Interviewer: A tyrosine on a strand, with basic side chains nearby, marks this site on the small ribosomal subunit protein bS16 from Mycoplasmatota.

The target is: MVKIRLKRMGSKFNPIYKIIIADARAPRDGRYIEVVGHYNPQSKEITFKEDRVLQWLGLGAQPTLTVKNLLTKKGVLALFTSKKVSK

The starting minibinder is: ESILERIRRRARRIVEKFSDRELERLLRRIERLLRKLSRMPEWIDYLPDIEFVEELVSVMERNRVTAEEVEDVLEDMIDILEFVVDEIEERLR

Structure prediction before any mutation:
Amino acid sequence: MVKIRLKRMGSKFNPIYKIIIADARAPRDGRYIEVVGHYNPQSKEITFKEDRVLQWLGLGAQPTLTVKNLLTKKGVLALFTSKKVSK
Amino acid sequence: ESILERIRRRARRIVEKFSDRELERLLRRIERLLRKLSRMPEWIDYLPDIEFVEELVSVMERNRVTAEEVEDVLEDMIDILEFVVDEIEERLR
Repeated sequence: MVKIRLKRMGSKFNPIYKIIIADARAPRDGRYIEVVGHYNPQSKEITFKEDRVLQWLGLGAQPTLTVKNLLTKKGVLALFTSKKVSK
Repeated sequence: ESILERIRRRARRIVEKFSDRELERLLRRIERLLRKLSRMPEWIDYLPDIEFVEELVSVMERNRVTAEEVEDVLEDMIDILEFVVDEIEERLR
């Protein structure tokens, strides 16, 4: 199973989290497949590579609730959900 | 009440609703990390990271969450808290 989750990077003065695509069974400090965004909890800046995120969601990647919350704030999840509402 | 203790108390309240051994194990790991941080005054330098952990607790409180969703969030909280602890410990070496 492939997940979309956070990975802490940066330093004390640069609190940046990568938003990554990773295998759910991979070690948490192991390799990831792709970086699809960033989050800075100090500035509250959220950045996504929207096309990549939408592609991975379409392939069945599962965002954690944490990532889902960030996607919702940026409107990316609503866009995907609207496309997914086909019968 | 400190932000660390508030996080602990609120997270415990969430996990108790599930009666789930894996969630309890993850929560106890979080409680250990928070207790360790409470003894390290340097944790304040990582306040944005700690506030992010508290926001994750708020997200779980505001949603109807499954045990799997809680597990994922607790793992994210552990990753953040372990990073902060490791950073502080490495700096003190």

How do they meet?

Designer: That tyrosine is target Y17, and it touches binder D49, F52 and I80. The binder's third and fourth helices form the interface, with acidic side chains facing the target's lysines and arginines. Nothing here is assayed; all structures and effects on binding are a model's predictions.

Interviewer: What do the binder substitutions R21P and D45E do?

Designer: They are predicted to be tolerated, with no real change, so the starting design stays. Position 21, in helix 2, has no lasting target contact either way. In helix 3, D45 rests against target K12 and forms a salt bridge, which E45 loses here at no apparent cost.

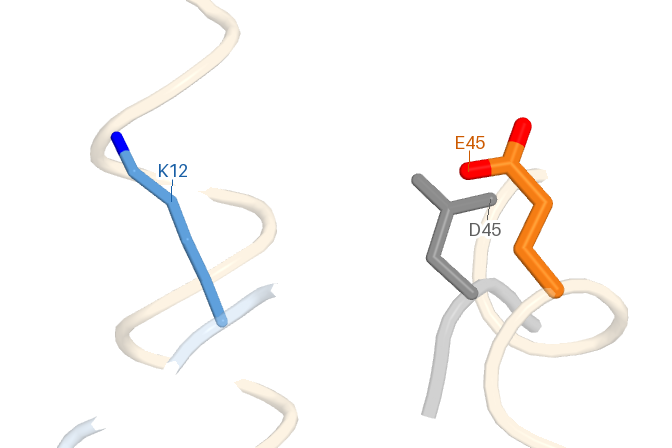
D45E beside target K12, with the old side chain gray, the new one orange and the target blue. Each close-up shows one of several predicted models, with close polar atoms joined by dashes; the discussion ignores those that don't recur across predictions.

Interviewer: And L56N with E68F?

Designer: That step is predicted to be damaging and is dropped. In helix 3, L56 lies against target T66; N56 keeps the contact and adds a hydrogen bond. In helix 4, E68 grazes target M1, while F68 has no stable partner. Leucine's nonpolar bulk may be worth more than the hydrogen bond, but either substitution could be responsible.

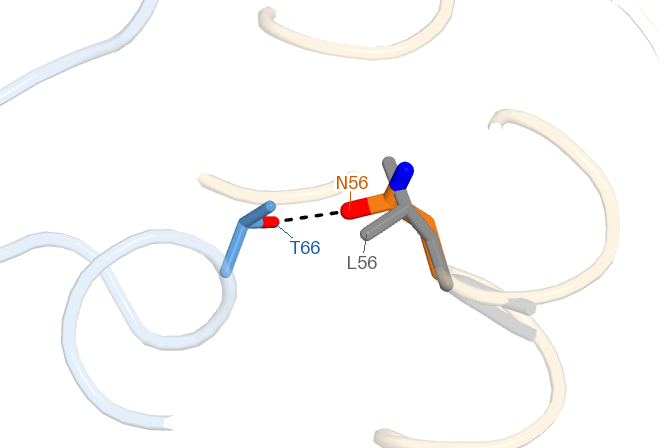
L56N beside target T66.

Interviewer: How do D45P and F52S fare?

Designer: They are predicted to be severely damaging. The variant has no reliable placement on the target, so its contacts are unknown. Beforehand, D45 pairs with target K12, and F52 nestles among target L6, Y17, Y39 and P41. Serine could leave that space empty, and proline could disturb helix 3.

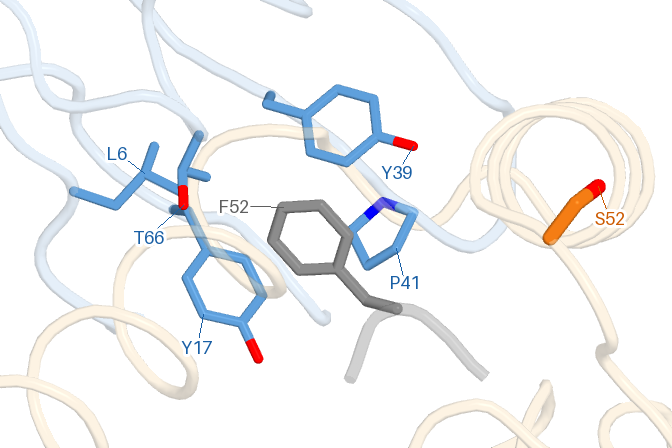
F52S, overlaid on the earlier design's pose, with target L6, Y17, Y39, P41 and T66.

Interviewer: What about L56E and V73Q?

Designer: This pair is predicted to be damaging. Like the residues they replace, E56 touches target T66, and Q73, in helix 4, touches target L65. Both add hydrogen bonds to T66, while binder E55 and E69 lose salt bridges to target K73 and K68. Polar groups may pay more to shed water here than the new bonds return.

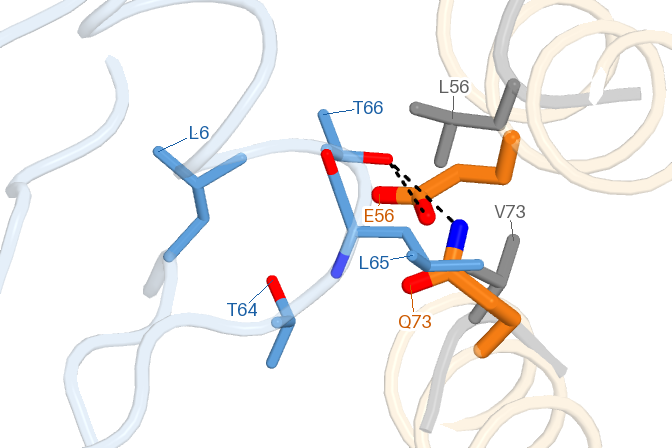
V73Q and L56E with target L6, T64, L65 and T66.

Interviewer: Suppose D45E comes with F83W?

Designer: The step is predicted to be tolerated but brings no gain, so it is not kept. This time E45 retains the salt bridge to target K12. In helix 4, F83 leans on target R8, and the larger W83 also reaches target S11, which suggests spare room.

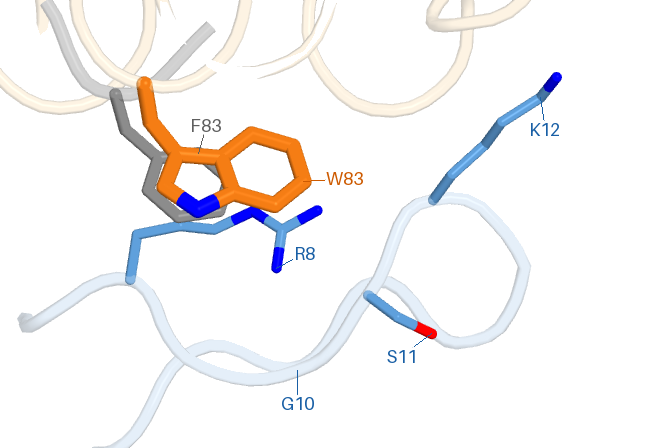
F83W with target R8, G10, S11 and K12.

Interviewer: What follows from R13E and L47R?

Designer: Together they are predicted to be tolerated, leaving the starting design in place. Neither position 13 in helix 1 nor position 47 in helix 3 steadily touches the target before or after, which probably explains the indifference.

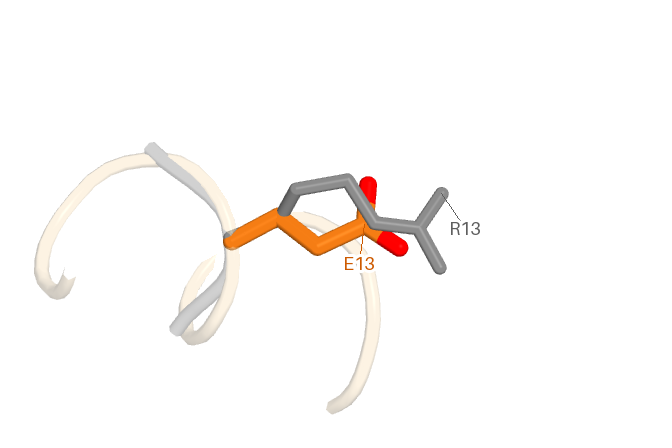
R13E, with no target residue near enough to draw.

Interviewer: And D45E with D79M?

Designer: This step is predicted to be advantageous and gives the best design so far. E45 keeps the salt bridge to target K12. In helix 4, position 79 trades a salt bridge with target R28 for packing against L6, K7, R8 and Y17 on the target's strands. Flexible, nonpolar methionine plausibly suits that surface. Since D45E brings no gain in its earlier pairings, D79M is the likelier cause, though both carry forward.

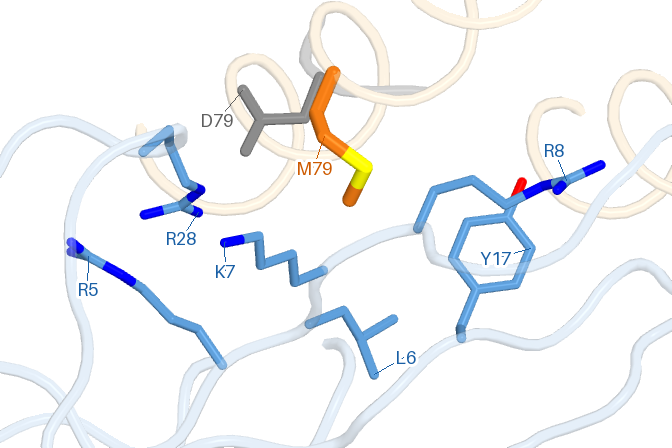
D79M with target R5, L6, K7, R8, Y17 and R28.

Interviewer: From there, what do E55R and R91S do?

Designer: They are predicted to be tolerated, without improvement, and are set aside. In helix 3, E55 pairs with target K73; R55 instead hydrogen-bonds to target Y39 and the P41 backbone, but lies against the like-charged target K44. In helix 4, S91 removes a positive charge near target K12. Gains and losses may cancel.

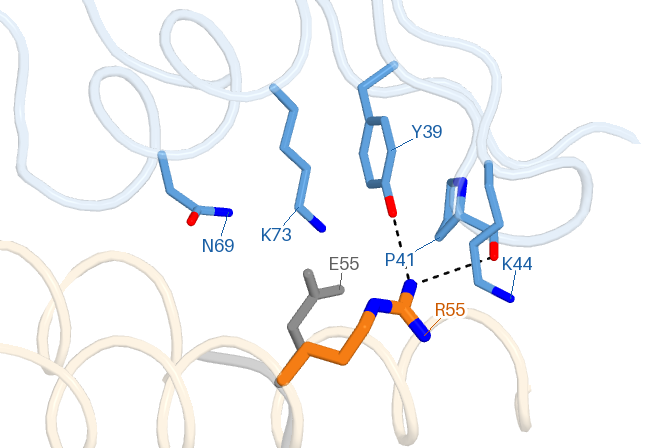
E55R with target Y39, P41, K44, N69 and K73.

Interviewer: How about E51R and E68R?

Designer: These charge reversals are predicted to be tolerated, and the best design so far stands. Neither position holds a target contact in either design. A hydrogen bond from binder R62 to target N69 disappears, apparently harmlessly.

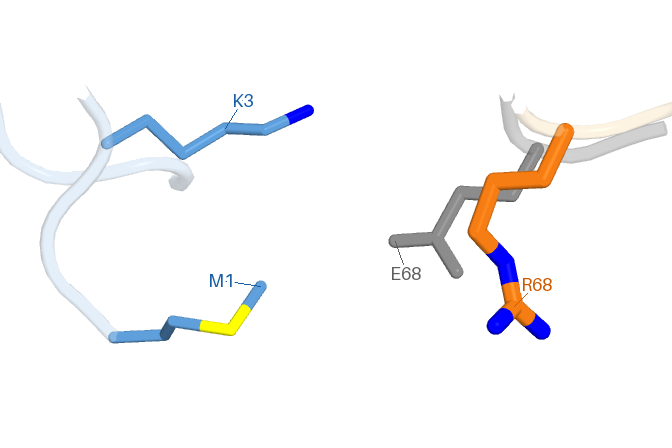
E68R with target M1 and K3.

Interviewer: What happens with E45D and P48E?

Designer: The combination is predicted to be damaging. The shorter D45 only brushes target K12, losing the salt bridge. In helix 3, P48 sits against target Q42, and E48 touches target P41 as well. Proline's compact ring may suit this loop better than a charge does, but the step cannot separate the two substitutions.

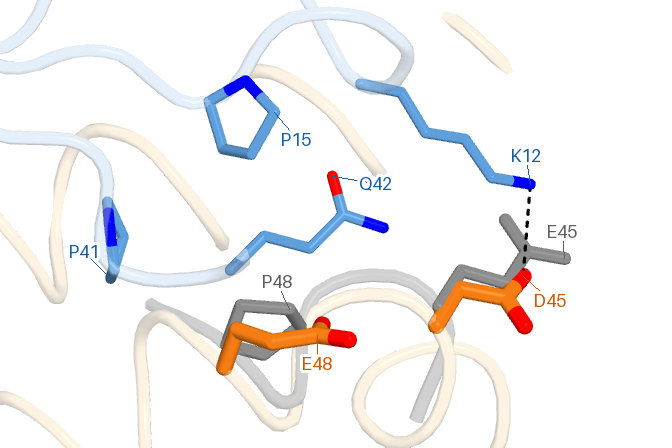
P48E and E45D with target K12, P15, P41 and Q42.

Interviewer: And F52V with L56Y?

Designer: That is predicted to be highly damaging. V52 keeps target P41 but loses the phenylalanine's contacts with target L6, Y17 and Y39. Y56 reaches target L6 in addition to T66, while binder M79 parts from target Y17. It seems a ring at 56 cannot stand in for one at 52, and it may do harm itself.

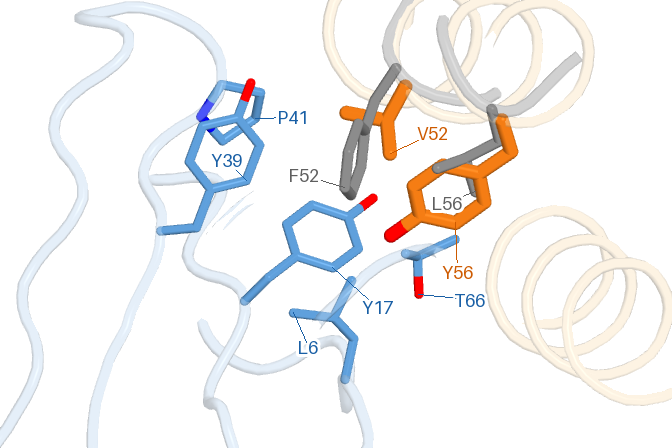
F52V and L56Y with target L6, Y17, Y39, P41 and T66.

Interviewer: Where do D49Q and V73N lead?

Designer: To a variant whose substitutions are predicted to be damaging. In helix 3, D49 forms a salt bridge with target R8 and a hydrogen bond with target Y17; neutral Q49 gives up both and rests on target P41. N73 still touches target L65, though with a polar group. Binder E45 and Y46 also lose target K12, and F52 loses target Y17, so D49 may help seat this helix.

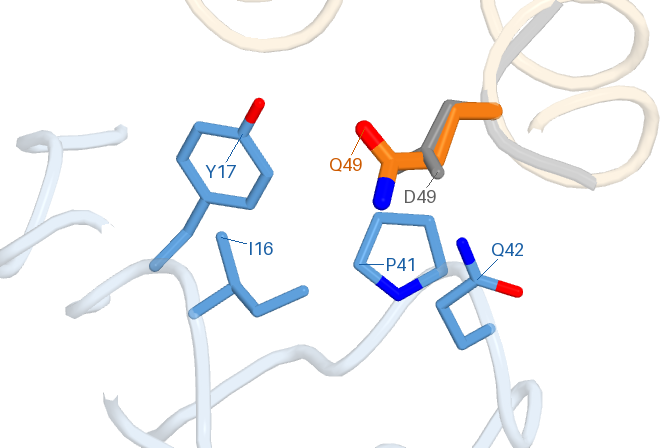
D49Q, with the old binder overlaid on the new pose, beside target I16, Y17, P41 and Q42.

Interviewer: What of V59Q and R62S?

Designer: Those helix 3 substitutions are predicted to be tolerated, and are not carried forward. V59 lies against target L65 and N69. Q59 instead hydrogen-bonds to N69, perhaps making up for the bond lost when R62 becomes serine.

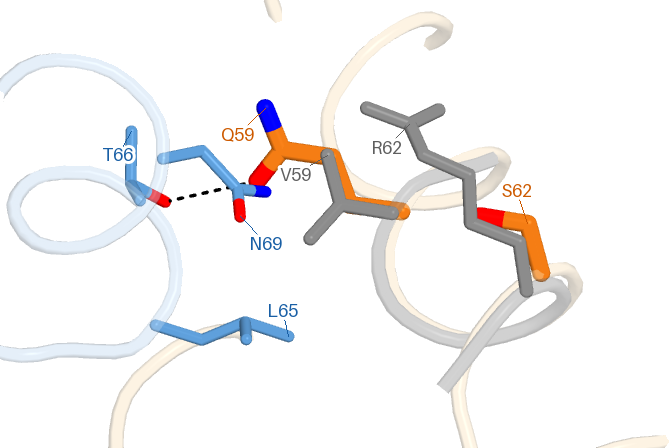
V59Q and R62S with target L65, T66 and N69.

Interviewer: How does D49A do alongside F52H?

Designer: The pair is predicted to be severely damaging. A49 touches target P41 in place of bonding to target R8 and Y17. H52 hydrogen-bonds to target Y39 and N69, but of the phenylalanine's packing partners it keeps only Y39. The binder shifts, and its E45 and Y46 leave target K12. The new polar contacts appear to be poor compensation.

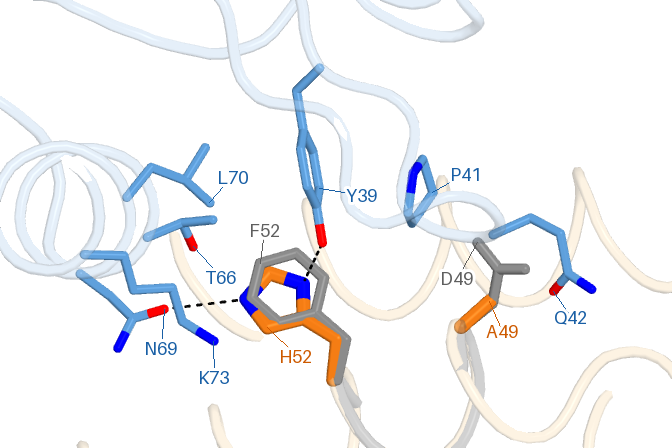
F52H and D49A, with the old binder overlaid on the new pose, near target Y39, P41, Q42 and N69.

Interviewer: And E68G with D76Q?

Designer: These are predicted to be very damaging too, with no trustworthy bound arrangement to inspect. Beforehand, E68 has no stable partner, whereas D76, also in helix 4, forms a salt bridge with target R28 and a hydrogen bond with target T66. Losing that carboxylate is a plausible cause, but glycine could also loosen the helix.

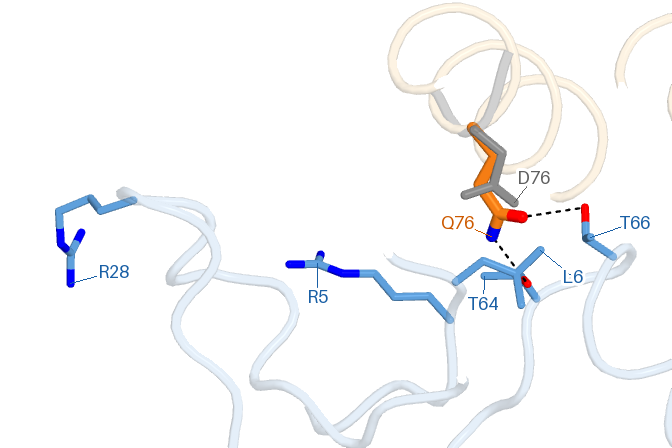
D76Q with target R5, L6, R28, T64 and T66.

Interviewer: What if E45D is paired with L47M?

Designer: Then it is predicted to be tolerated, and the best design so far is unchanged. D45 keeps the salt bridge and lies against target K12, while position 47 stays clear of the target. Either acid seems to serve at 45, which points toward P48E for the earlier loss and D79M for the earlier gain.

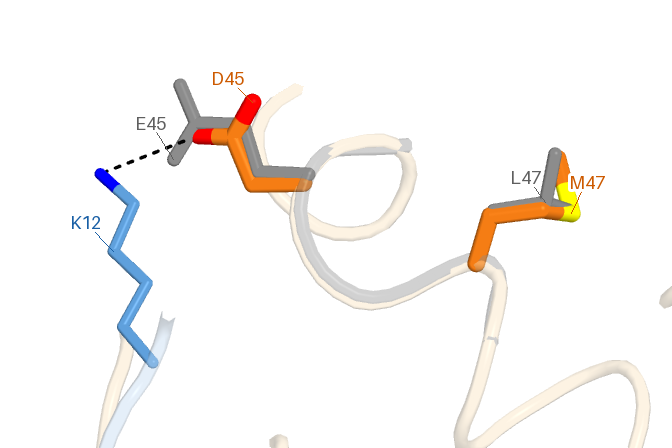
E45D and L47M with target K12.

Interviewer: What do V59L and R93Q bring?

Designer: They are predicted to be advantageous, and both are kept. L59 meets target L65 and N69 just as valine does, and binder E55 gains a salt bridge to target K44. Position 93, in the terminal loop, has no lasting contact either way. Leucine may fit the target helix more snugly, but neither substitution is seen alone.

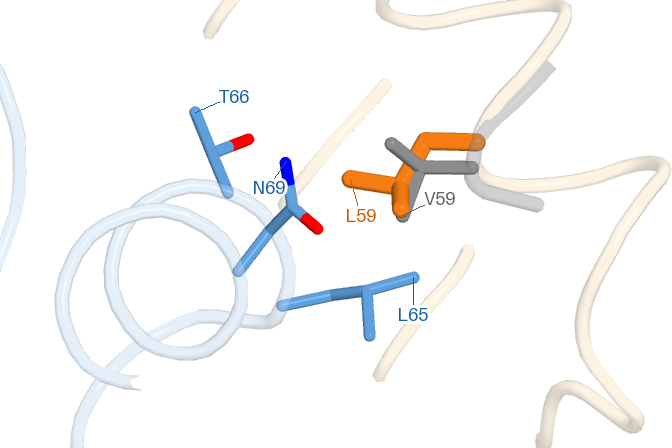
V59L with target L65, T66 and N69.

Interviewer: Which design comes out best overall?

Designer: The one carrying D45E, V59L, D79M and R93Q. It is predicted to be far better than the start, with a confidently modelled interface.

Its sequence is: ESILERIRRRARRIVEKFSDRELERLLRRIERLLRKLSRMPEWIEYLPDIEFVEELVSLMERNRVTAEEVEDVLEDMIMILEFVVDEIEERLQ

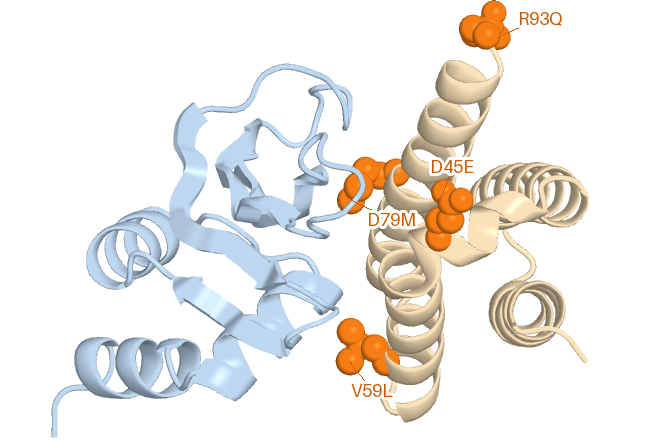
The whole final complex, with the target pale blue, the binder pale orange and the side chains that differ from the start as orange spheres.

Interviewer: So what does this target want from a binder?

Designer: The predictions favor a nonpolar center on helices 3 and 4. That means phenylalanine at 52 among target L6, Y17, Y39 and P41, methionine at 79 across the target's strands, and aliphatic side chains at 56, 59 and 73 against the target helix bearing L65, T66 and N69. Binder I80 and an aromatic ring at 83 extend the packing to target Y17 and R8.

Around that center they favor acids: aspartate at 49 for target R8 and Y17, aspartate at 76 for target R28 and T66, and either acid at 45 for target K12. Proline seems worth keeping at 48.

They argue against a small or polar residue at 52, polar replacements at 56 and 73, and neutralizing 49 or 76, although each warning rests on paired substitutions. Positions away from the interface look permissive, and an extra hydrogen bond in the center is not expected to repay the loss of a well-fitted nonpolar side chain.